Side-chain chemistry at an antibody interface with SdhE

The site on the FAD assembly factor SdhE from Pseudomonadota poses a problem of mixed chemistry. Its helices and loops display hydrophobic side chains among acidic, basic and neutral polar ones, and a binder must cover the former without depriving the latter of water or a hydrogen-bonding partner. The binder here is an antibody Fv. Nothing is measured: all structures and effects on binding are a model's predictions.

Target sequence: MSEPSQSRFKRLLFRAHHMGSNENDILFGRFAARRLSSFTPEQLDRFELLLGQTDSDLFDWVTGKSPVPAEFDHDVMAMIRTFVQTEASVP

Starting Fv: VH: EVQLVQSGAEVKKPGASVKVSCKASGYNFTKYVIHWVRQAPGQGLEWIGYILAILNIRTYRRKFQGRVTMTADTSTSTVYMELSSLRSEDTAVYYCARADDEIKHYFIFAYWGQGTLVTVSS VL: DVQVTQSPSSLSASVGDRVTITCRSSQSIDDEYGYSSLSWYLHKPGKAPQLLIYEVSNRASGVPDRFSGSGSGTDFTLTISSLQPEDFATYYCQQSDFEPSTFGQGTKVEIK

Predicted structure:
């Protein structure tokens, strides 16, 4: 099992904390800080693609305000939605 | 225009609690983090914590954990900070603060309330 | 926690002087993807703090161009190129790259 490179890990943590809206910065920043170190390279790829979506779409998908599109309905999305419901408000 | 208006000065005894309000206007209240920062006499600025109402998220600096509670009332666009078990060293001016719309970093405080003096008599 | 330490603690200067304040962080503030989150604030008695500089070198809206910021790594500087009477204040640096965000202890600038 290989770990993600230190450079990629730092870059994705930074992006997760700098999404562009306060709610997404905190939500994705906390998620990344707690879970990203355990991701496979494929999960990192999926997470990175999610970070490229609009703040409004991401927020609506992960909070359940809109249905998740089929192309993003994968294990990382499921992890984030579970995180929102169970861990996001816990520091 | 963004405005943060705080409640008036308070005088408290040691051991009591204080609840300071910060009423926001001119923006979508629930989508922005509101921070609380204080300054004791002769001291520097000290970050206390923040609240993000839309996700009901609160984060407190470790030294205040257990004594501080932040709440939001979305119907009045008001954030509250309550500090319990007051000590004389809690005497300070308490500020609420918010990041700028364009800076895209929620820990850079472009908007500040006018401050609320809380005096804890020793 | 990441500490930021300002120097000097206070200074006295005349109108027109060039003033330099330094801020040193206990860890390198990495701007790998375009940001070092080091900010400077001005604070006058009885007033709310005012943001001057964000992300090391960017002036906030309405801030005169006599204020500038620079630095990288652990060492950062606020410069006032020609001190004005309204610049009498205490100045604070703030790092926000690491939680919790922390402020320096302040530098009091007194006008003689």
């Amino acid at each position: 099992m290989s770990e993600p490179s230190q450079s990629r890990f730092k870059r994705l943590l930074f992006r997760a904390h700098h999404m562009g809206s306060n709610e997404n910065d905190i939500l994705f920043g906390r998620f990344a800080a707690r879970r990203l170190s355990s991701f496979t390279p494929e999960q990192l790829d999926r997470f990175e693609l999610l970070l490229g979506q609009t703040d409004s779409d991401l927020f609506d998908w992960v909070t359940g305000k809109s249905p998740v599109p089929a192309e993003f309905d994968h294990d990382v999305m499921a992890m984030i939605r579970t995180f929102v419901q169970t861990e996001a408000s816990v520091p | 225009e963004v405005q943060l208006v705080q409640s008036g000065a308070e005088v408290k005894k040691p051991g009591a609690s204080v609840k300071v309000s910060c009423k926001a206007s001119g923006y979508n209240f629930t989508k922005y983090v509101i921070h609380w920062v204080r300054q004791a006499p002769g001291q520097g600025l000290e970050w206390i914590g923040y609240i993000l109402a839309i996700l009901n998220i609160r984060t407190y600096r470790r030294k205040f954990q257990g004594r501080v509670t932040m709440t939001a009332d979305t119907s009045t666009s008001t954030v509250y900070m309550e500090l319990s078990s007051l000590r004389s060293e809690d005497t300070a001016v308490y500020y609420c603060a918010r990041a700028d719309d364009e800076i895209k970093h929620y820990f850079i405080f472009a908007y500040w309330g006018q401050g609320t003096l809380v005096t804890v008599s020793s | 926690d990441v500490q930021v330490t300002q120097s000097p603690s206070s200074l006295s200067a005349s109108v027109g002087d060039r003033v330099t304040i330094t801020c040193r962080s206990s860890q390198s503030i990495d701007d790998e993807y375009g940001y070092s989150s080091l900010s400077w604030y001005l604070h006058k008695p009885g007033k709310a703090p005012q943001l001057l500089i964000y992300e090391v070198s960017n002036r906030a809206s309405g801030v005169p161009d006599r204020f500038s910021g620079s630095g990288s790594g652990t060492d950062f500087t606020l410069t006032i190129s020609s001190l004005q009477p309204e610049d009498f204040a205490t100045y604070y640096c703030q790092q926000s790259d690491f939680e919790p965000s922390t402020f320096g202890q302040g530098t009091k600038v007194e006008i003689k």

Antibody residues are marked HC (heavy chain) or LC (light chain), and unmarked residues belong to SdhE. Numbering is sequential along each chain. Each variant is made from, and compared with, the best design so far, called the incumbent.

HC V33P, in CDR-H1, is predicted to stabilize the complex and is kept. Proline lies against N22 and I26 as valine does, but has no amide hydrogen, and the backbone hydrogen bond to N22 passes to HC K31. HC R58 also gains hydrogen bonds to R30 and S89. The rigid ring may hold the loop in a favorable shape.

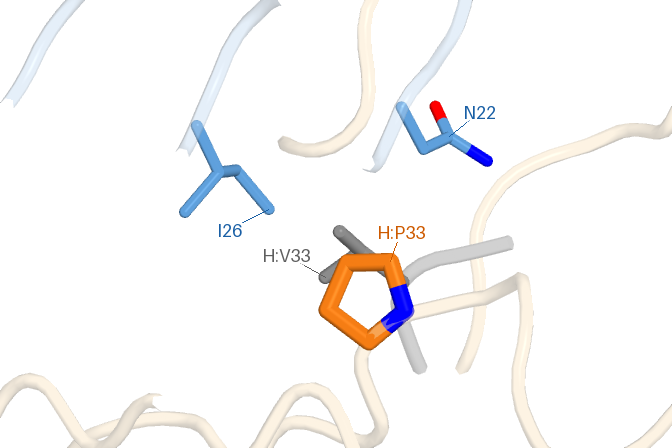
HC V33P beside N22 and I26, with the old side chain gray, the new one orange and target residues blue. These views use one predicted model apiece and draw its polar contacts as dashes; only those that persist from model to model count as bonds in the text.

With HC Y32D in CDR-H1 and HC L52M in CDR-H2, computed binding goes down, and the incumbent stays. Aspartate forms a hydrogen bond to N22, which tyrosine only grazes, but the backbone bond from HC K31 to N22 disappears. Methionine covers E23 and I26 as leucine does. Either the traded bond or the more flexible side chain could be the cost.

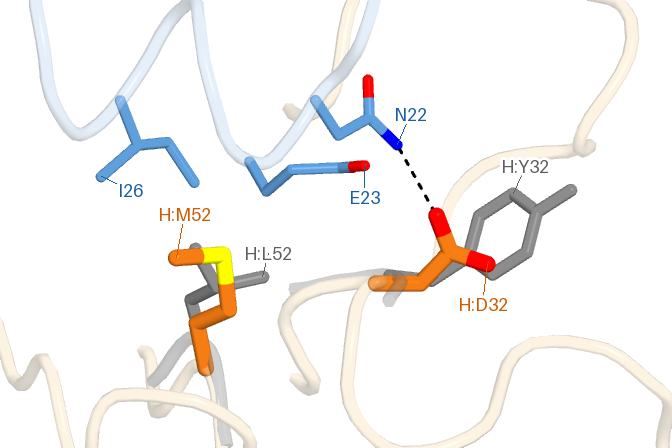
HC Y32D and HC L52M with N22, E23 and I26.

HC A99N, in CDR-H3, scores above the incumbent and replaces it. Alanine makes no steady contact with SdhE, whereas asparagine reaches N22 with a hydrogen bond. Two side-chain amides can pair without burying a charge, which plausibly explains the gain despite the loss of the backbone bond between HC R58 and R30.

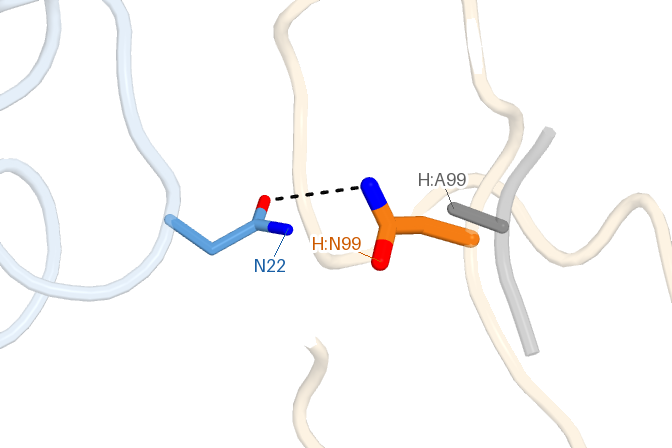
HC A99N with N22.

For HC I57K, in CDR-H2, predicted affinity decreases sharply, and the mutation is dropped. Isoleucine rests on I26 and R30, while the variant cannot be placed reliably on the target. A positive charge is probably unwelcome between a hydrophobic side chain and an arginine.

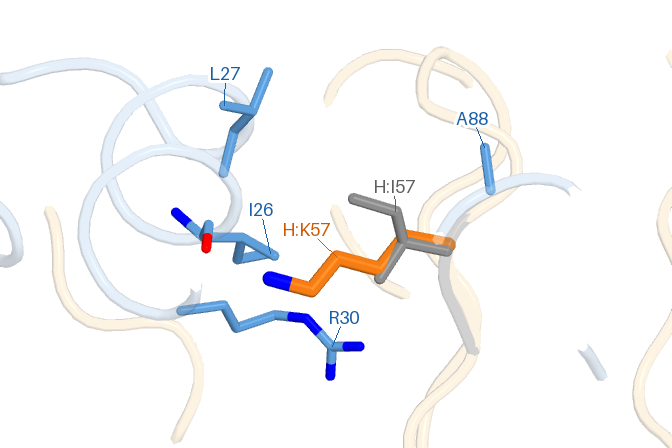
HC I57K laid onto the incumbent's pose, with I26, L27, R30 and A88.

The variant combining HC K31T, HC N99G and LC F98M is predicted to bind far worse and is set aside. It yields no dependable structure, but threonine cannot reproduce the lysine's salt bridge to E23, and glycine lacks the amide side chain that bonds to N22. LC F98, in CDR-L3, has no steady contact in the incumbent. The polar losses are likely causes, although neither is isolated.

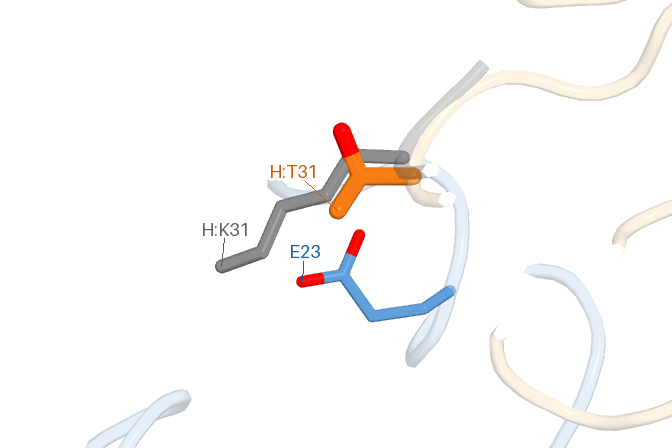
HC K31T laid onto the incumbent's pose, with E23.

Together, HC Y50K in CDR-H2 and LC E32R in CDR-L1 are predicted to destabilize the complex greatly, and neither is kept. In the incumbent, the tyrosine leans on I26 and the glutamate on K10. The variant's pose is uncertain, but it would presumably put a charge against a hydrophobic residue and an arginine beside a like-charged lysine.

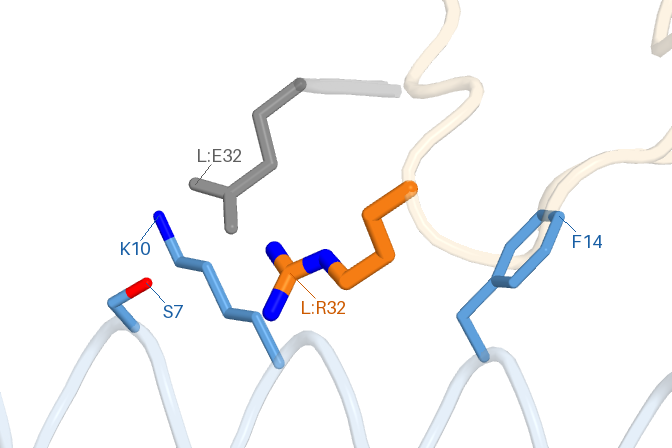
LC E32R laid onto the incumbent's pose, with S7, K10 and F14.

With HC Y106R and HC F109L in CDR-H3, plus LC E32Y, computed binding goes up, and all three carry forward. The new LC tyrosine extends the glutamate's contact with K10 to R11 and F14 and hydrogen-bonds to E3, while neighboring tyrosines give up some contact. HC R106 keeps I26 and exchanges D25 for H17, and HC position 109 has no steady contact in either form. A broad ring suits the long stems of lysine and arginine, but the gain belongs to the set.

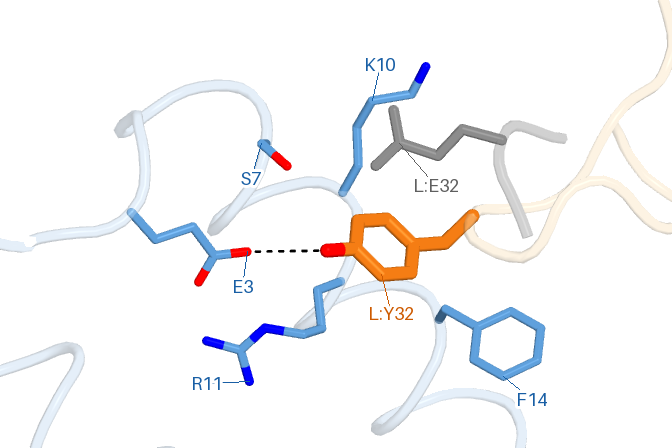
LC E32Y with E3, S7, K10, R11 and F14.

A variant carrying HC Y50K, HC K104M and LC Y32F scores far below the incumbent and is discarded. No reliable pose emerges. Phenylalanine lacks the hydroxyl available to bond with E3, and HC K104, in CDR-H3, only brushes G20 and D25 before mutation. HC Y50K now features in two large losses, which casts suspicion on lysine beside I26 without proving it responsible.

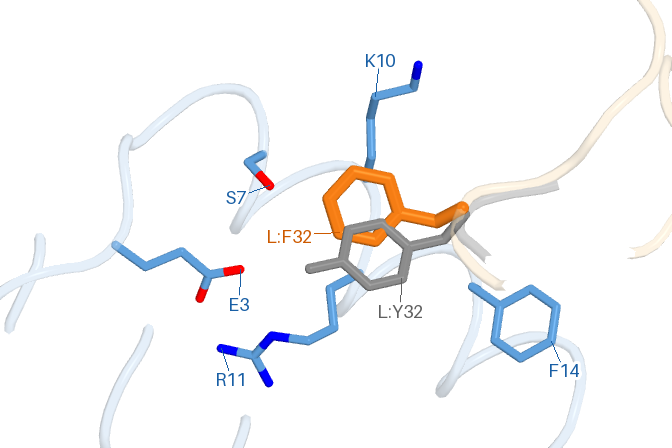
LC Y32F laid onto the incumbent's pose, with E3, S7, K10, R11 and F14.

LC G34D, in CDR-L1, is predicted to bind worse, so glycine stays. Neither residue steadily touches SdhE, yet distant contacts shift: HC P33 and HC L52 both leave I26, while HC Y50 gains a hydrogen bond to R30. Local contacts do not explain the result, though the loop may need glycine's backbone freedom.

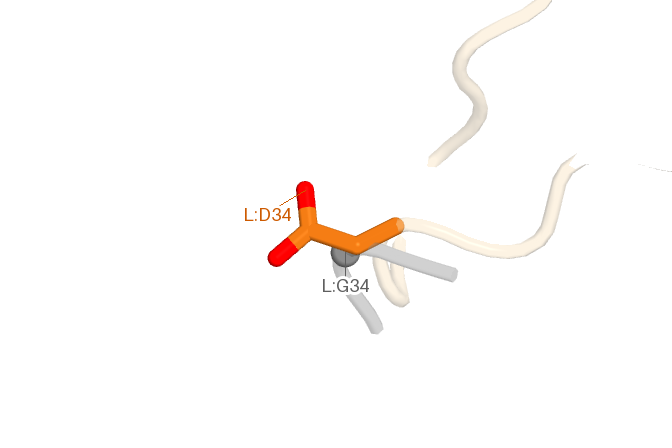
LC G34D, with no target residue close enough to be drawn.

When HC R106Y is paired with LC P100T in CDR-L3, predicted affinity increases, and the variant becomes the incumbent. The restored tyrosine returns from H17 to D25 and still covers I26. LC position 100 has no steady contact before or after, but nearby LC F98 now settles against H17 and H18, while LC Y32 loses F14. Removing proline may let CDR-L3 adjust, although that effect cannot be separated from the reversion.

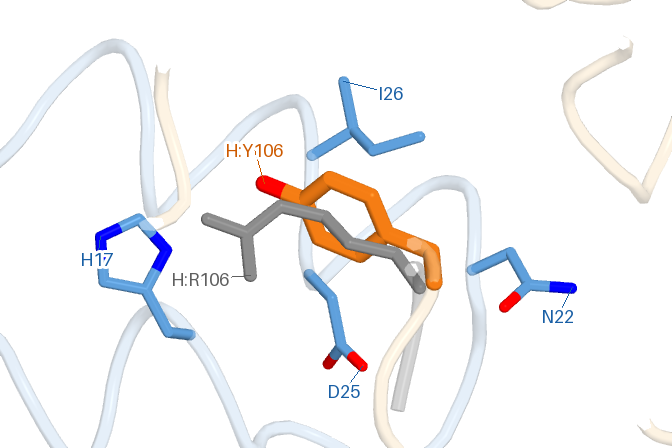
HC R106Y with H17, N22, D25 and I26.

HC L55R, HC Y106R and LC Y32V together send computed binding steeply down and are not retained. The variant has no trustworthy pose. HC L55, in CDR-H2, sits on L27 and F59, a nonpolar surface ill suited to arginine, and valine lacks the reach and hydroxyl of LC Y32, which bonds to E3 and S7. HC R106 occurs in an earlier incumbent, so the other mutations seem likelier to account for a loss this large.

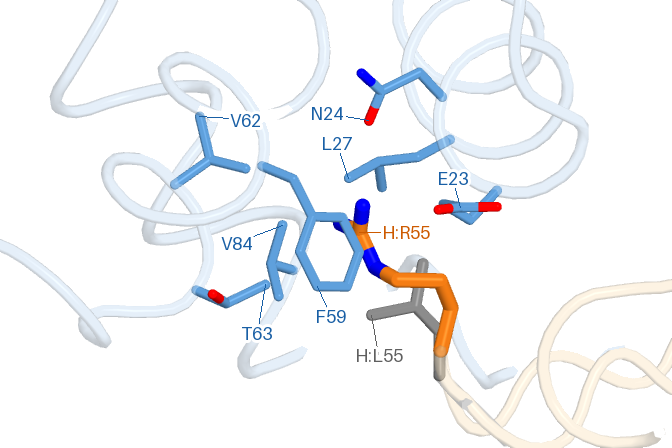
HC L55R laid onto the incumbent's pose, with E23, N24, L27, F59, V62, T63 and V84.

HC I54L, in CDR-H2, scores about level with the incumbent, which stays. Leucine keeps isoleucine's contact with F59 and adds one with E23. The aromatic ring appears to accept either branching pattern in an aliphatic partner of this size.

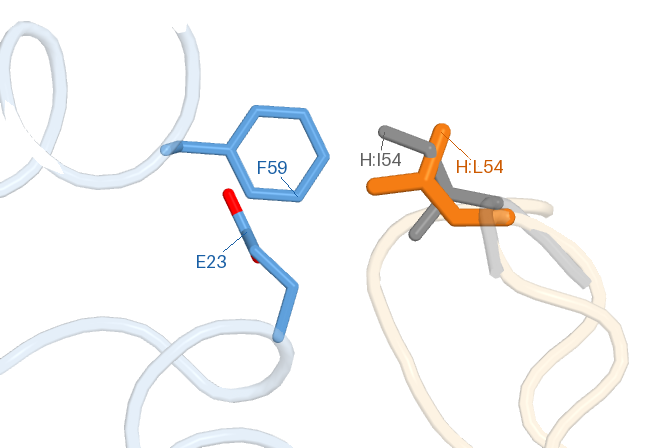
HC I54L with E23 and F59.

LC E99H, in CDR-L3, leaves predicted affinity essentially unchanged and is not adopted. Glutamate only skims G29, R30 and A33, and histidine makes no lasting contact. Some hydrogen bonds shift elsewhere, but this peripheral side chain seems to contribute little.

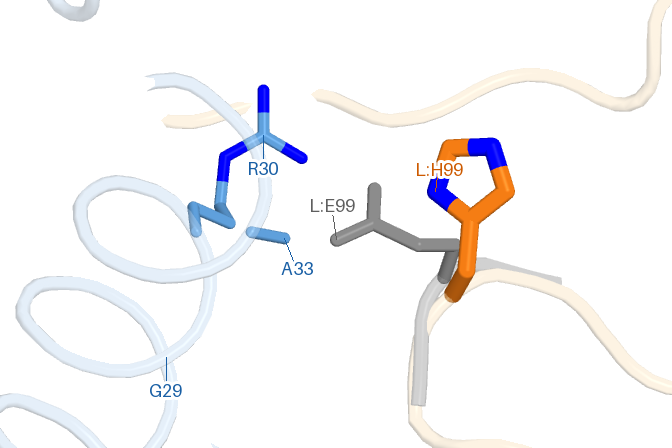
LC E99H with G29, R30 and A33.

The HC Y106I variant is predicted to bind about as well as the incumbent, and tyrosine is retained. Isoleucine touches N22 in place of D25 and preserves the contact with I26, while LC E99 gains a hydrogen bond to H17. Covering I26 from here apparently does not require an aromatic ring.

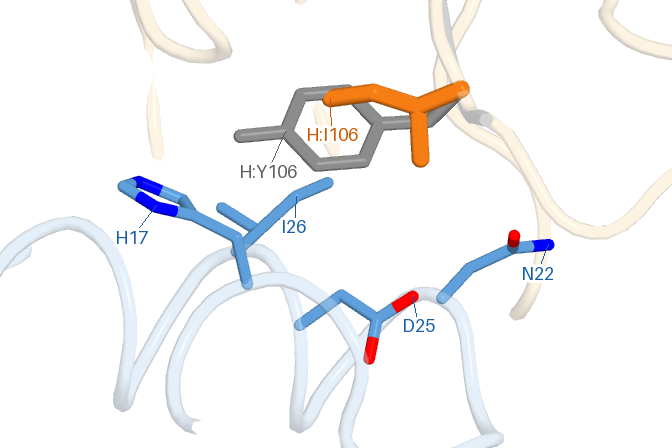
HC Y106I with H17, N22, D25 and I26.

HC P33M with HC R58Y, in CDR-H2, is predicted to destabilize the complex severely, and the pair is rejected. Methionine still meets N22 and I26. Tyrosine keeps the backbone bond to R30 and the contact with P91 but loses arginine's hydrogen bond to the S89 backbone. HC I57 also parts from R30, and HC Y60 from P91. A looser hold on the target's C-terminal tail and the loss of proline's rigidity may both contribute.

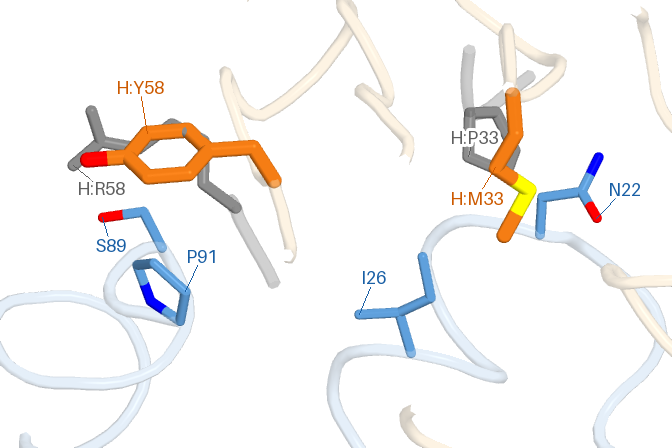
HC P33M and HC R58Y with N22, I26, S89 and P91.

With LC Y32W, computed binding holds roughly steady, and the incumbent stands. Tryptophan lies along S7, K10 and R11 as tyrosine does and also reaches F14, but forgoes the hydrogen bonds to E3 and S7. The added surface may offset the lost polar contacts.

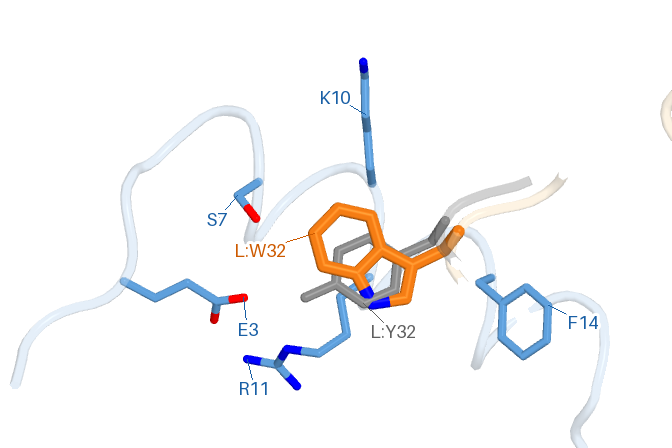
LC Y32W with E3, S7, K10, R11 and F14.

The best design overall carries HC V33P, HC A99N, HC F109L, LC E32Y and LC P100T. It is predicted to bind far better than the starting Fv, and its interface is modelled with confidence.

Final Fv: VH: EVQLVQSGAEVKKPGASVKVSCKASGYNFTKYPIHWVRQAPGQGLEWIGYILAILNIRTYRRKFQGRVTMTADTSTSTVYMELSSLRSEDTAVYYCARNDDEIKHYFILAYWGQGTLVTVSS VL: DVQVTQSPSSLSASVGDRVTITCRSSQSIDDYYGYSSLSWYLHKPGKAPQLLIYEVSNRASGVPDRFSGSGSGTDFTLTISSLQPEDFATYYCQQSDFETSTFGQGTKVEIK

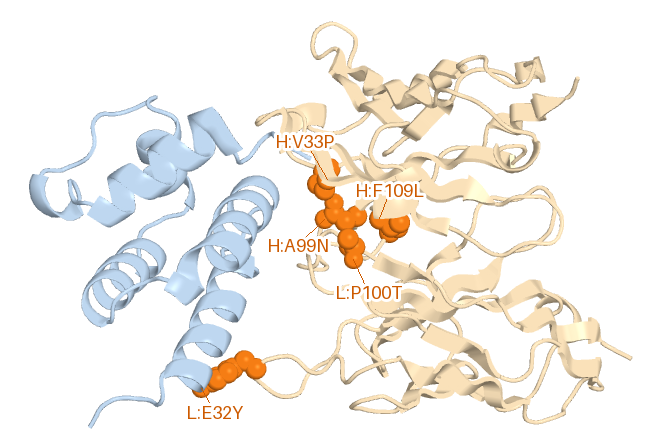
The whole final complex, with SdhE pale blue, the Fv pale orange and side chains that differ from the start as orange spheres.

The predictions favor a nonpolar cover over I26, L27 and F59, supplied by HC Y50, HC L52, HC I54, HC L55 and HC I57, with help from HC P33 and HC Y106. Leucine serves about equally at HC 54, as does isoleucine at HC 106. Proline is preferred to valine at HC 33, and asparagine to alanine at HC 99, where it gives N22 a hydrogen-bonding partner.

Around this core, the favored design matches polar groups individually: HC K31 forms a salt bridge with E23, HC R58 bonds to the S89 backbone, and HC T59 bonds to R30. The light chain mainly offers aromatic surface, with tyrosine or tryptophan at LC 32 along K10 and R11, LC Y33 on F14, and LC F98 on H17 and H18.

The predictions disfavor lysine at HC 57 and aspartate in place of LC G34. On the weaker evidence of combined mutations, they also disfavor positive charge at HC 50 or HC 55 and removal of the side chains that partner N22, E23 and S89.